# Shaping a nanobody against a TRAM domain-containing protein

The starting design is a nanobody (VHH) of 118 residues, and the model cannot place it reliably on its target, a TRAM domain-containing protein from uncultured Enorma sp. All structures and binding outcomes here are predictions from modeled interfaces, not measurements.

Target sequence: MKLTIERMAYGPDAVARTPEGKTVFVRGGVAGDVVEAAIDSEEKSLIHAHVERVLEPSPDRVEPPCPFVGICGG

Starting nanobody: QVQLVQSGGGLVQAGGSLRLSCAASVRLASIYQMGWYRQAPGKQRELVADILDDGDPYYADSGKGRFTISRDNAKNTVYLQMNRLKPEDTAVYYCHAIIPGRRYTEAWGQGTQVTVSS

In silico complex, binder last:
Amino acid sequence: MKLTIERMAYGPDAVARTPEGKTVFVRGGVAGDVVEAAIDSEEKSLIHAHVERVLEPSPDRVEPPCPFVGICGG
Amino acid sequence: QVQLVQSGGGLVQAGGSLRLSCAASVRLASIYQMGWYRQAPGKQRELVADILDDGDPYYADSGKGRFTISRDNAKNTVYLQMNRLKPEDTAVYYCHAIIPGRRYTEAWGQGTQVTVSS
Repeated sequence: MKLTIERMAYGPDAVARTPEGKTVFVRGGVAGDVVEAAIDSEEKSLIHAHVERVLEPSPDRVEPPCPFVGICGG
Repeated sequence: QVQLVQSGGGLVQAGGSLRLSCAASVRLASIYQMGWYRQAPGKQRELVADILDDGDPYYADSGKGRFTISRDNAKNTVYLQMNRLKPEDTAVYYCHAIIPGRRYTEAWGQGTQVTVSS
């Protein structure tokens, strides 16, 4: 599912909403990201999900350089 | 287990006001988010408003500008002030809470009928 991350929650989760207003706790997102998320579980008005892919990174994200010397180049 | 007890509601004429209350069985500081959903006959339950533990409110479009959500930590109670009510606001209103823990979970109140006559 495509989500815009609205804020950070307690712990590792970020928070988004479905178009219907249902709260989604998203592992791996940063506030401001647009992500493709996979649903891990769904309750009546609460969804747990994780980021599969960042579609539009938040402008506040810091992109690290490649951390794996020798791996990135072979 | 968190219990949510609702009060308020009833019959009101269009243009009138009501305040819904939802008292929690635990301290509000232990609850991440509280709010209100509503369900009209033949429709799906929809978000009305919610408020975070830091007081940050969120409003669905249907009540934006007319409804105000607030919390009173001393009374363990969240309020929904509904002004300029319309017949379209007629529904059963359900208090909702999201509780932190190993994973976030939800609790629901018993439902309160709001009827707005034209």

Residues are numbered sequentially along each chain, not by an antibody scheme. Every replacement is in the nanobody, and each candidate is built on the running best and compared with it.

## The CDR3 and CDR2 loops

The first candidate carries I98L in CDR3, and predicted affinity falls. Leucine keeps isoleucine's size and hydrophobicity but moves the branch outward. Neither design has a dependable pose, so contacts cannot explain the drop.

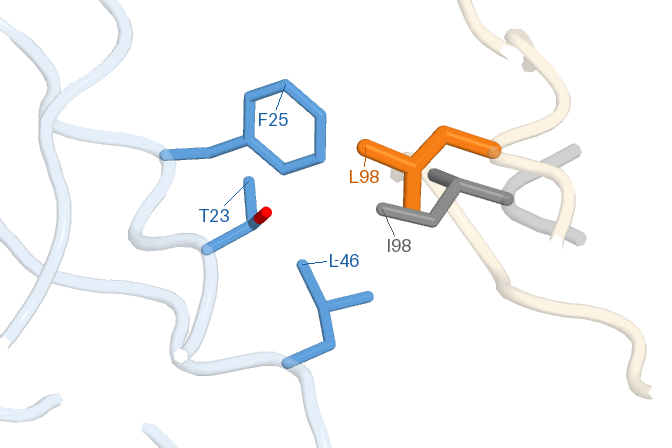
I98L beside target Thr23, Phe25 and Leu46, with the old side chain gray, the new one orange and target residues blue. These views use one predicted model apiece and draw its polar contacts as dashes; the text goes by what most predictions agree on, which may be fewer bonds.

D54R+I98L+R103Y is predicted to weaken binding. It adds a charge reversal in CDR2 and swaps a CDR3 arginine for an aromatic ring. The placement stays uncertain, and no single replacement can be blamed.

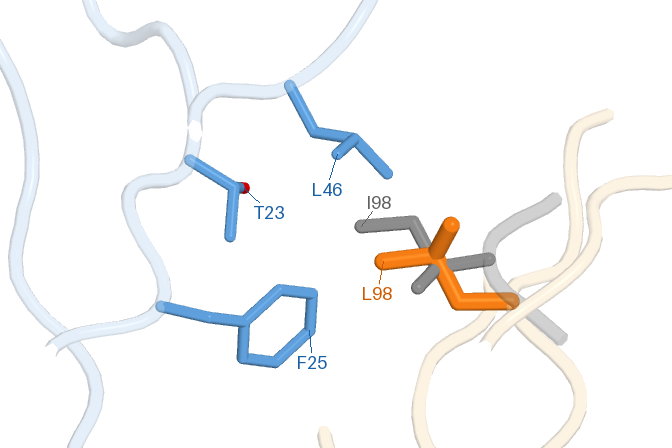
I98L with target Thr23, Phe25 and Leu46.

With D54R alone, the nanobody is less likely to bind, by the model. Turning this CDR2 acid into a base yields no settled pose and thus no structural explanation. The starting design remains the running best.

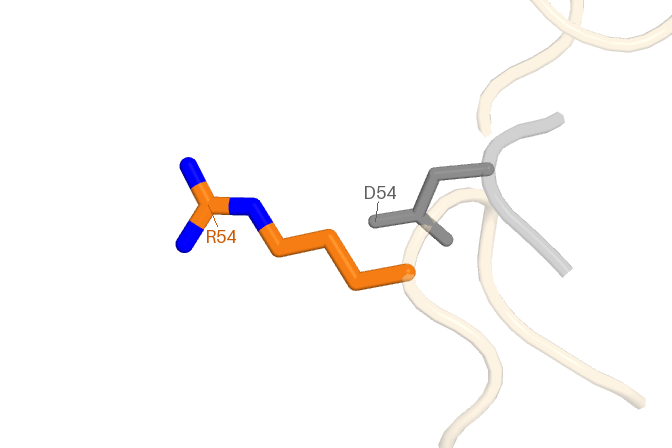
D54R, with no target residue close enough to draw.

L52I+D53E leaves predicted affinity about level. A pose does emerge, with the binder's Ile52 resting against target Arg7, while Glu53 finds no lasting partner. This suggests where CDR2 can sit, but the pair is not kept.

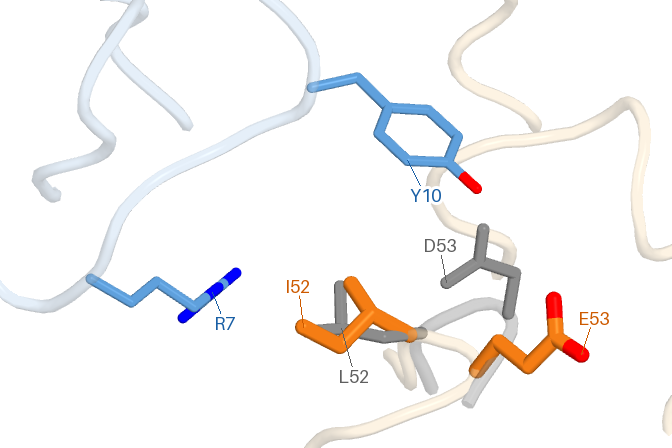
L52I+D53E near target Arg7 and Tyr10.

L52D+D54R is predicted to boost binding and becomes the running best. Where the start has no reliable placement, the binder's Asp52 now forms a salt bridge with target Arg7; Arg54 makes no consistent contact. An acid suits the arginine's positive charge and plausibly helps fix the loop, although L52D is not tested alone.

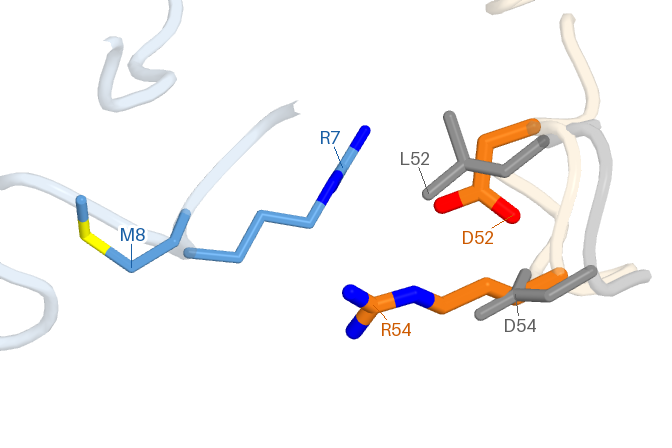
L52D+D54R near target Arg7 and Met8.

## The faces around target Tyr10 and Glu43

Y32A, in CDR1, is expected to reduce affinity sharply. The binder's Tyr32 hydrogen-bonds to target Arg7 and lies against Ala9, Tyr10, Val15 and Phe25. With alanine, the pose is no longer trustworthy. A methyl group presumably cannot cover this largely hydrophobic patch as a ring does.

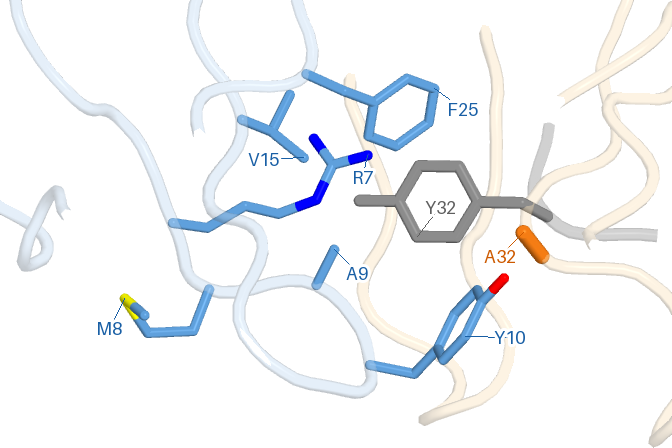
Y32A among target Arg7, Ala9, Tyr10, Val15 and Phe25.

Predicted affinity falls with Y104L in CDR3. The binder's Tyr104 contacts target Tyr10 and Phe25, hydrogen-bonds to the Tyr10 backbone, and uses its own backbone to bond with His48. The leucine version has no clear placement. Its branched side chain may fit these aromatic neighbors less well than a flat ring.

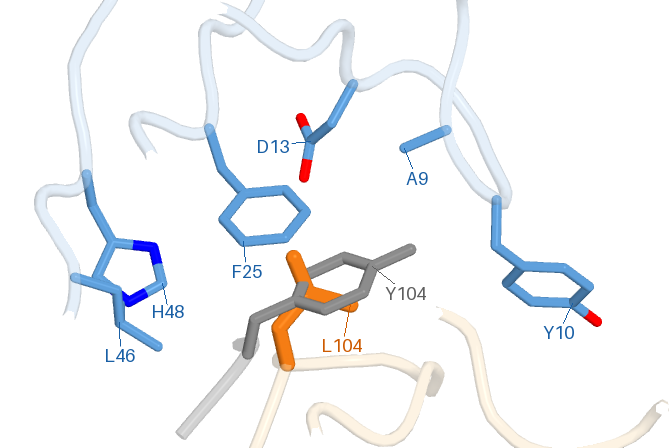
Y104L beside target Tyr10, Phe25 and His48.

E106H, also in CDR3, is predicted to diminish binding greatly. The binder's Glu106 lies along target Glu43, Lys44 and Leu46, bonding through its backbone to Glu43 and through its side chain to the backbones of Lys44 and Ser45. Histidine removes a like-charge pairing with Glu43, yet the pose dissolves. The carboxylate's hydrogen bonds seem to outweigh that repulsion.

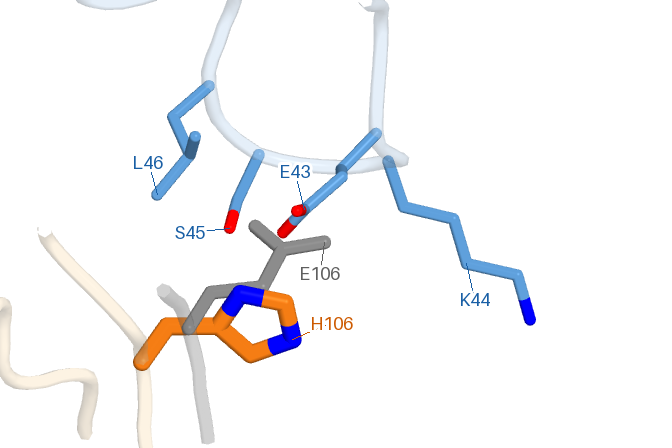
E106H beside target Glu43, Lys44, Ser45 and Leu46.

Q33E+R54D+Y104F makes the nanobody far less likely to bind, by the model. Beforehand, the binder's Gln33 in CDR1 hydrogen-bonds to target Arg17 and Thr23, Arg54 has no regular partner, and Tyr104 bonds to the Tyr10 backbone. The candidate adds negative charge, removes a hydroxyl and cannot be positioned with confidence. The causes cannot be separated.

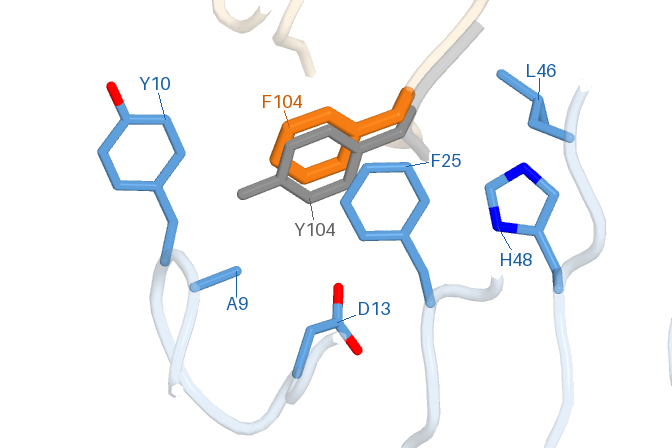
Y104F beside target Tyr10, Phe25 and His48.

For D53N+Y104W, predicted affinity falls steeply. The binder's Asp53 touches and hydrogen-bonds to target Tyr10, which Tyr104 also contacts. Neutralizing one neighbor while enlarging the other leaves no credible pose. Lost charge, crowding or both could be responsible.

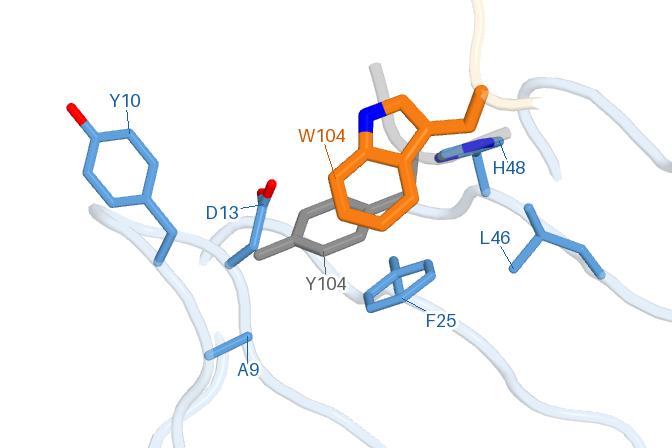
Y104W beside target Tyr10, Phe25 and His48.

R54D+T105N is expected to reduce affinity. The binder's Arg54 has no stable contact, and Thr105 in CDR3 only grazes target Glu43 and Leu46, yet the candidate's placement becomes uncertain. Such sparse contacts do not account for the result.

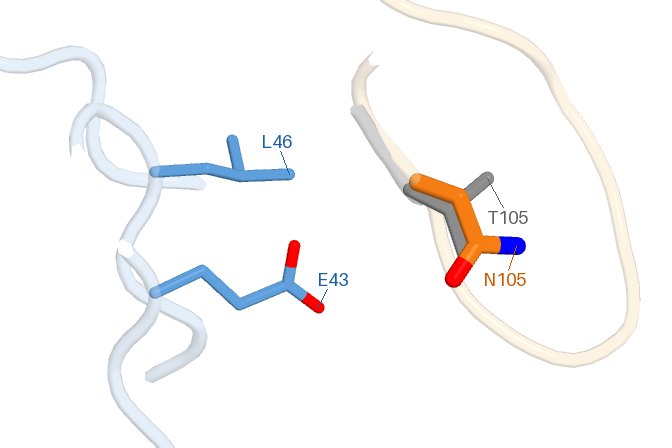
T105N near target Glu43 and Leu46.

## The sites at target Arg17 and Ser45

D50L is predicted to weaken binding severely. The binder's Asp50, in CDR2, forms a salt bridge with target Arg17, and with leucine there is no settled pose. A hydrocarbon side chain offers neither charge nor hydrogen bonds, so it likely leaves the arginine without a needed partner.

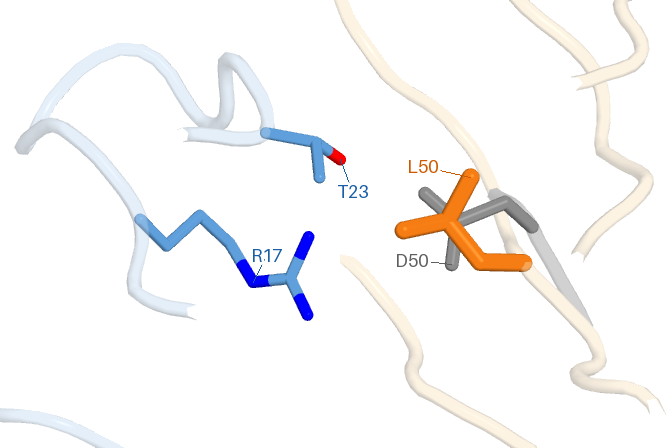
D50L beside target Arg17 and Thr23.

With H96F, at the base of CDR3, predicted affinity rises markedly, and this candidate becomes the running best. Histidine and phenylalanine both sit against target Ser45, but the binder's Glu106 now gains a hydrogen bond to that serine. The larger, nonpolar ring may seat the target's loop more snugly. Here the gain belongs to a single replacement.

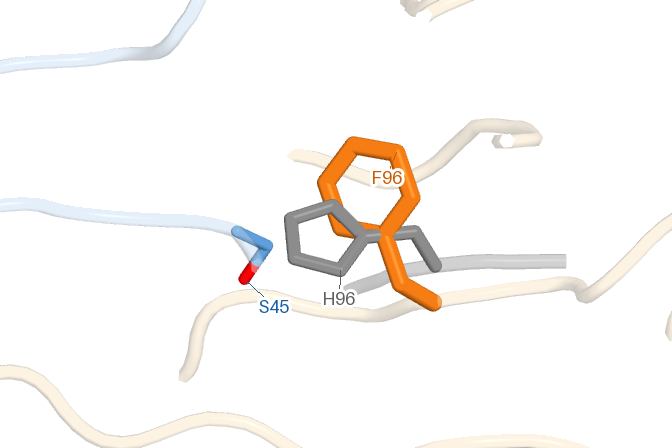
H96F against target Ser45.

## Around target Phe25, Arg7 and the Glu43 loop

Y32F+R103Y+Y104F is expected to leave affinity much the same, and it is not adopted. The binder's Phe32 loses the hydrogen bond to target Arg7 but still lies on Arg7, Ala9 and Phe25, trading Tyr10 for Val15. Tyr103 keeps none of Arg103's contacts, which include hydrogen bonds to target Ser41 and His48. Phe104 gives up its bond to the Tyr10 backbone but contacts Tyr10, Asp13 and Phe25. The binder's Asp53 also stops packing against Tyr10. Keeping the rings at 32 and 104 may be what makes these losses tolerable.

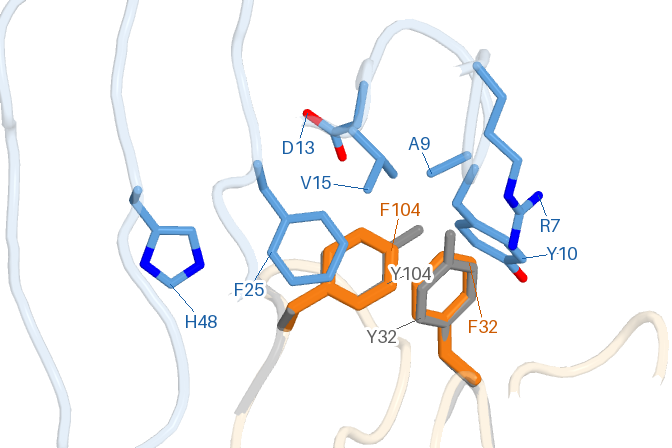
Y32F and Y104F among target Arg7, Tyr10, Phe25 and His48.

Y104F alone brings no appreciable change in predicted binding, so the running best stands. The binder's Phe104 loses the hydroxyl bond to the target's Tyr10 backbone, adds packing against Tyr10 and Asp13, and retains Phe25 and the backbone bond to His48. Set beside Y104L, this suggests that the ring matters more than the hydroxyl.

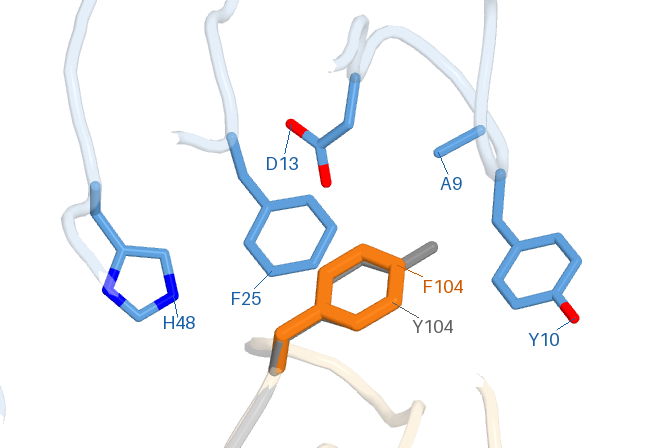
Y104F beside target Tyr10, Asp13, Phe25 and His48.

D52A+F96H is predicted to diminish binding substantially. It removes the acid paired with target Arg7 and returns histidine to the site against Ser45, and no reliable pose remains. Undoing H96F should be costly in itself. However, the earlier design with His96 and Asp52 does hold a pose, which suggests that the salt bridge matters too.

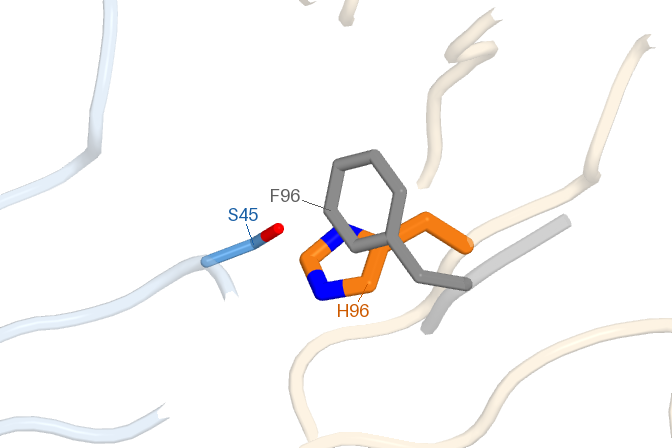
F96H beside target Ser45.

I98L+R103Y+Y104F is expected to enhance affinity and becomes the running best. The binder's Leu98 contacts target Thr23, Phe25 and Leu46, just as isoleucine does. Tyr103 gives up arginine's hydrogen bonds to target Ser41 and His48, stays against His48 and reaches Arg27. Phe104 loses its hydroxyl bond but spreads over Ala9, Tyr10, Asp13 and Phe25, keeping the backbone bond to His48. Elsewhere, the binder's Arg102 gains a backbone hydrogen bond to target Arg27, while Glu106 loses its packing on Lys44.

CDR3 may fit better as a whole, but no one replacement earns the credit. Y104F alone is neutral, and I98L alone lowers predicted affinity in the starting design, so a replacement's value appears to depend on its surroundings.

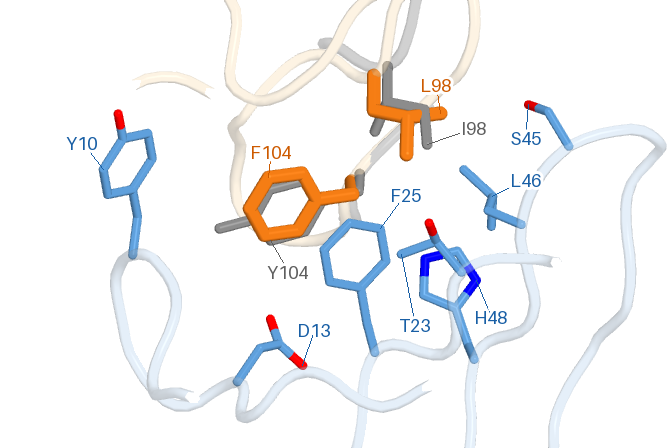
I98L and Y104F among target Tyr10, Thr23, Phe25, Leu46 and His48.

With E106Y, the nanobody is much less likely to bind, by the model, and the running best is unchanged. The binder's Glu106 lies against target Glu43 and hydrogen-bonds to both the backbone and side chain of Ser45. The tyrosine version cannot be placed reliably. As with histidine, a ring seems a poor substitute for a flexible carboxylate in this loop.

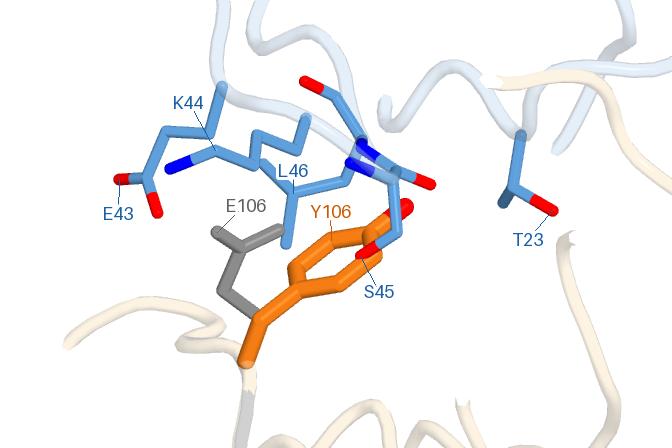
E106Y laid onto the earlier design's pose, near target Glu43, Lys44, Ser45 and Leu46.

## The whole interface

The best design overall carries L52D+D54R+H96F+I98L+R103Y+Y104F. Its predicted affinity is far above that of the start, and its modeled interface is well defined.

Final nanobody: QVQLVQSGGGLVQAGGSLRLSCAASVRLASIYQMGWYRQAPGKQRELVADIDDRGDPYYADSGKGRFTISRDNAKNTVYLQMNRLKPEDTAVYYCFALIPGRYFTEAWGQGTQVTVSS

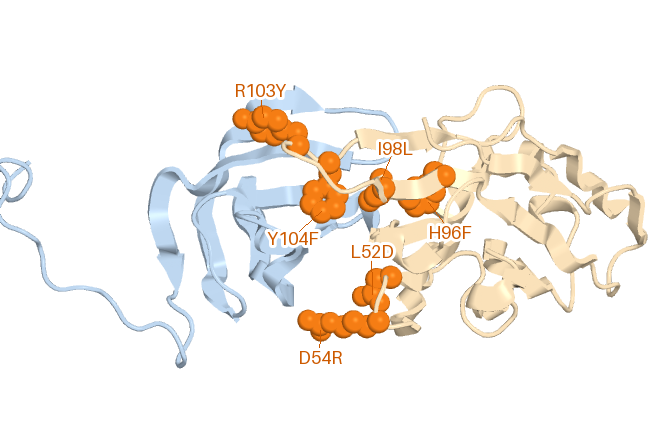
The final complex, with the target pale blue, the binder pale orange and side chains that differ from the start as orange spheres.

The predictions favor acids opposite the target's arginines: binder Asp50 pairs with Arg17, and Asp52 and Asp53 pair with Arg7. The binder's Arg54 sits beside Arg7 despite their like charge, and its own value is unresolved.

On the target's Ala9, Tyr10, Val15 and Phe25 patch, they favor aromatic rings at binder positions 32 and 104, where the hydroxyls appear dispensable. Binder Leu98 covers target Thr23, Phe25 and Leu46, and Tyr103 meets Arg27 and His48, though these two are supported only in combination with Phe104.

At the target's loop around Ser45, the predictions favor phenylalanine at binder position 96 and glutamate at 106, with framework residues Tyr37 and Trp108 packing alongside.

They argue against replacing the ring at 32 with alanine or the one at 104 with leucine, stripping the acids from 50 or 52, and putting a ring at 106, even to relieve the apparent repulsion from target Glu43.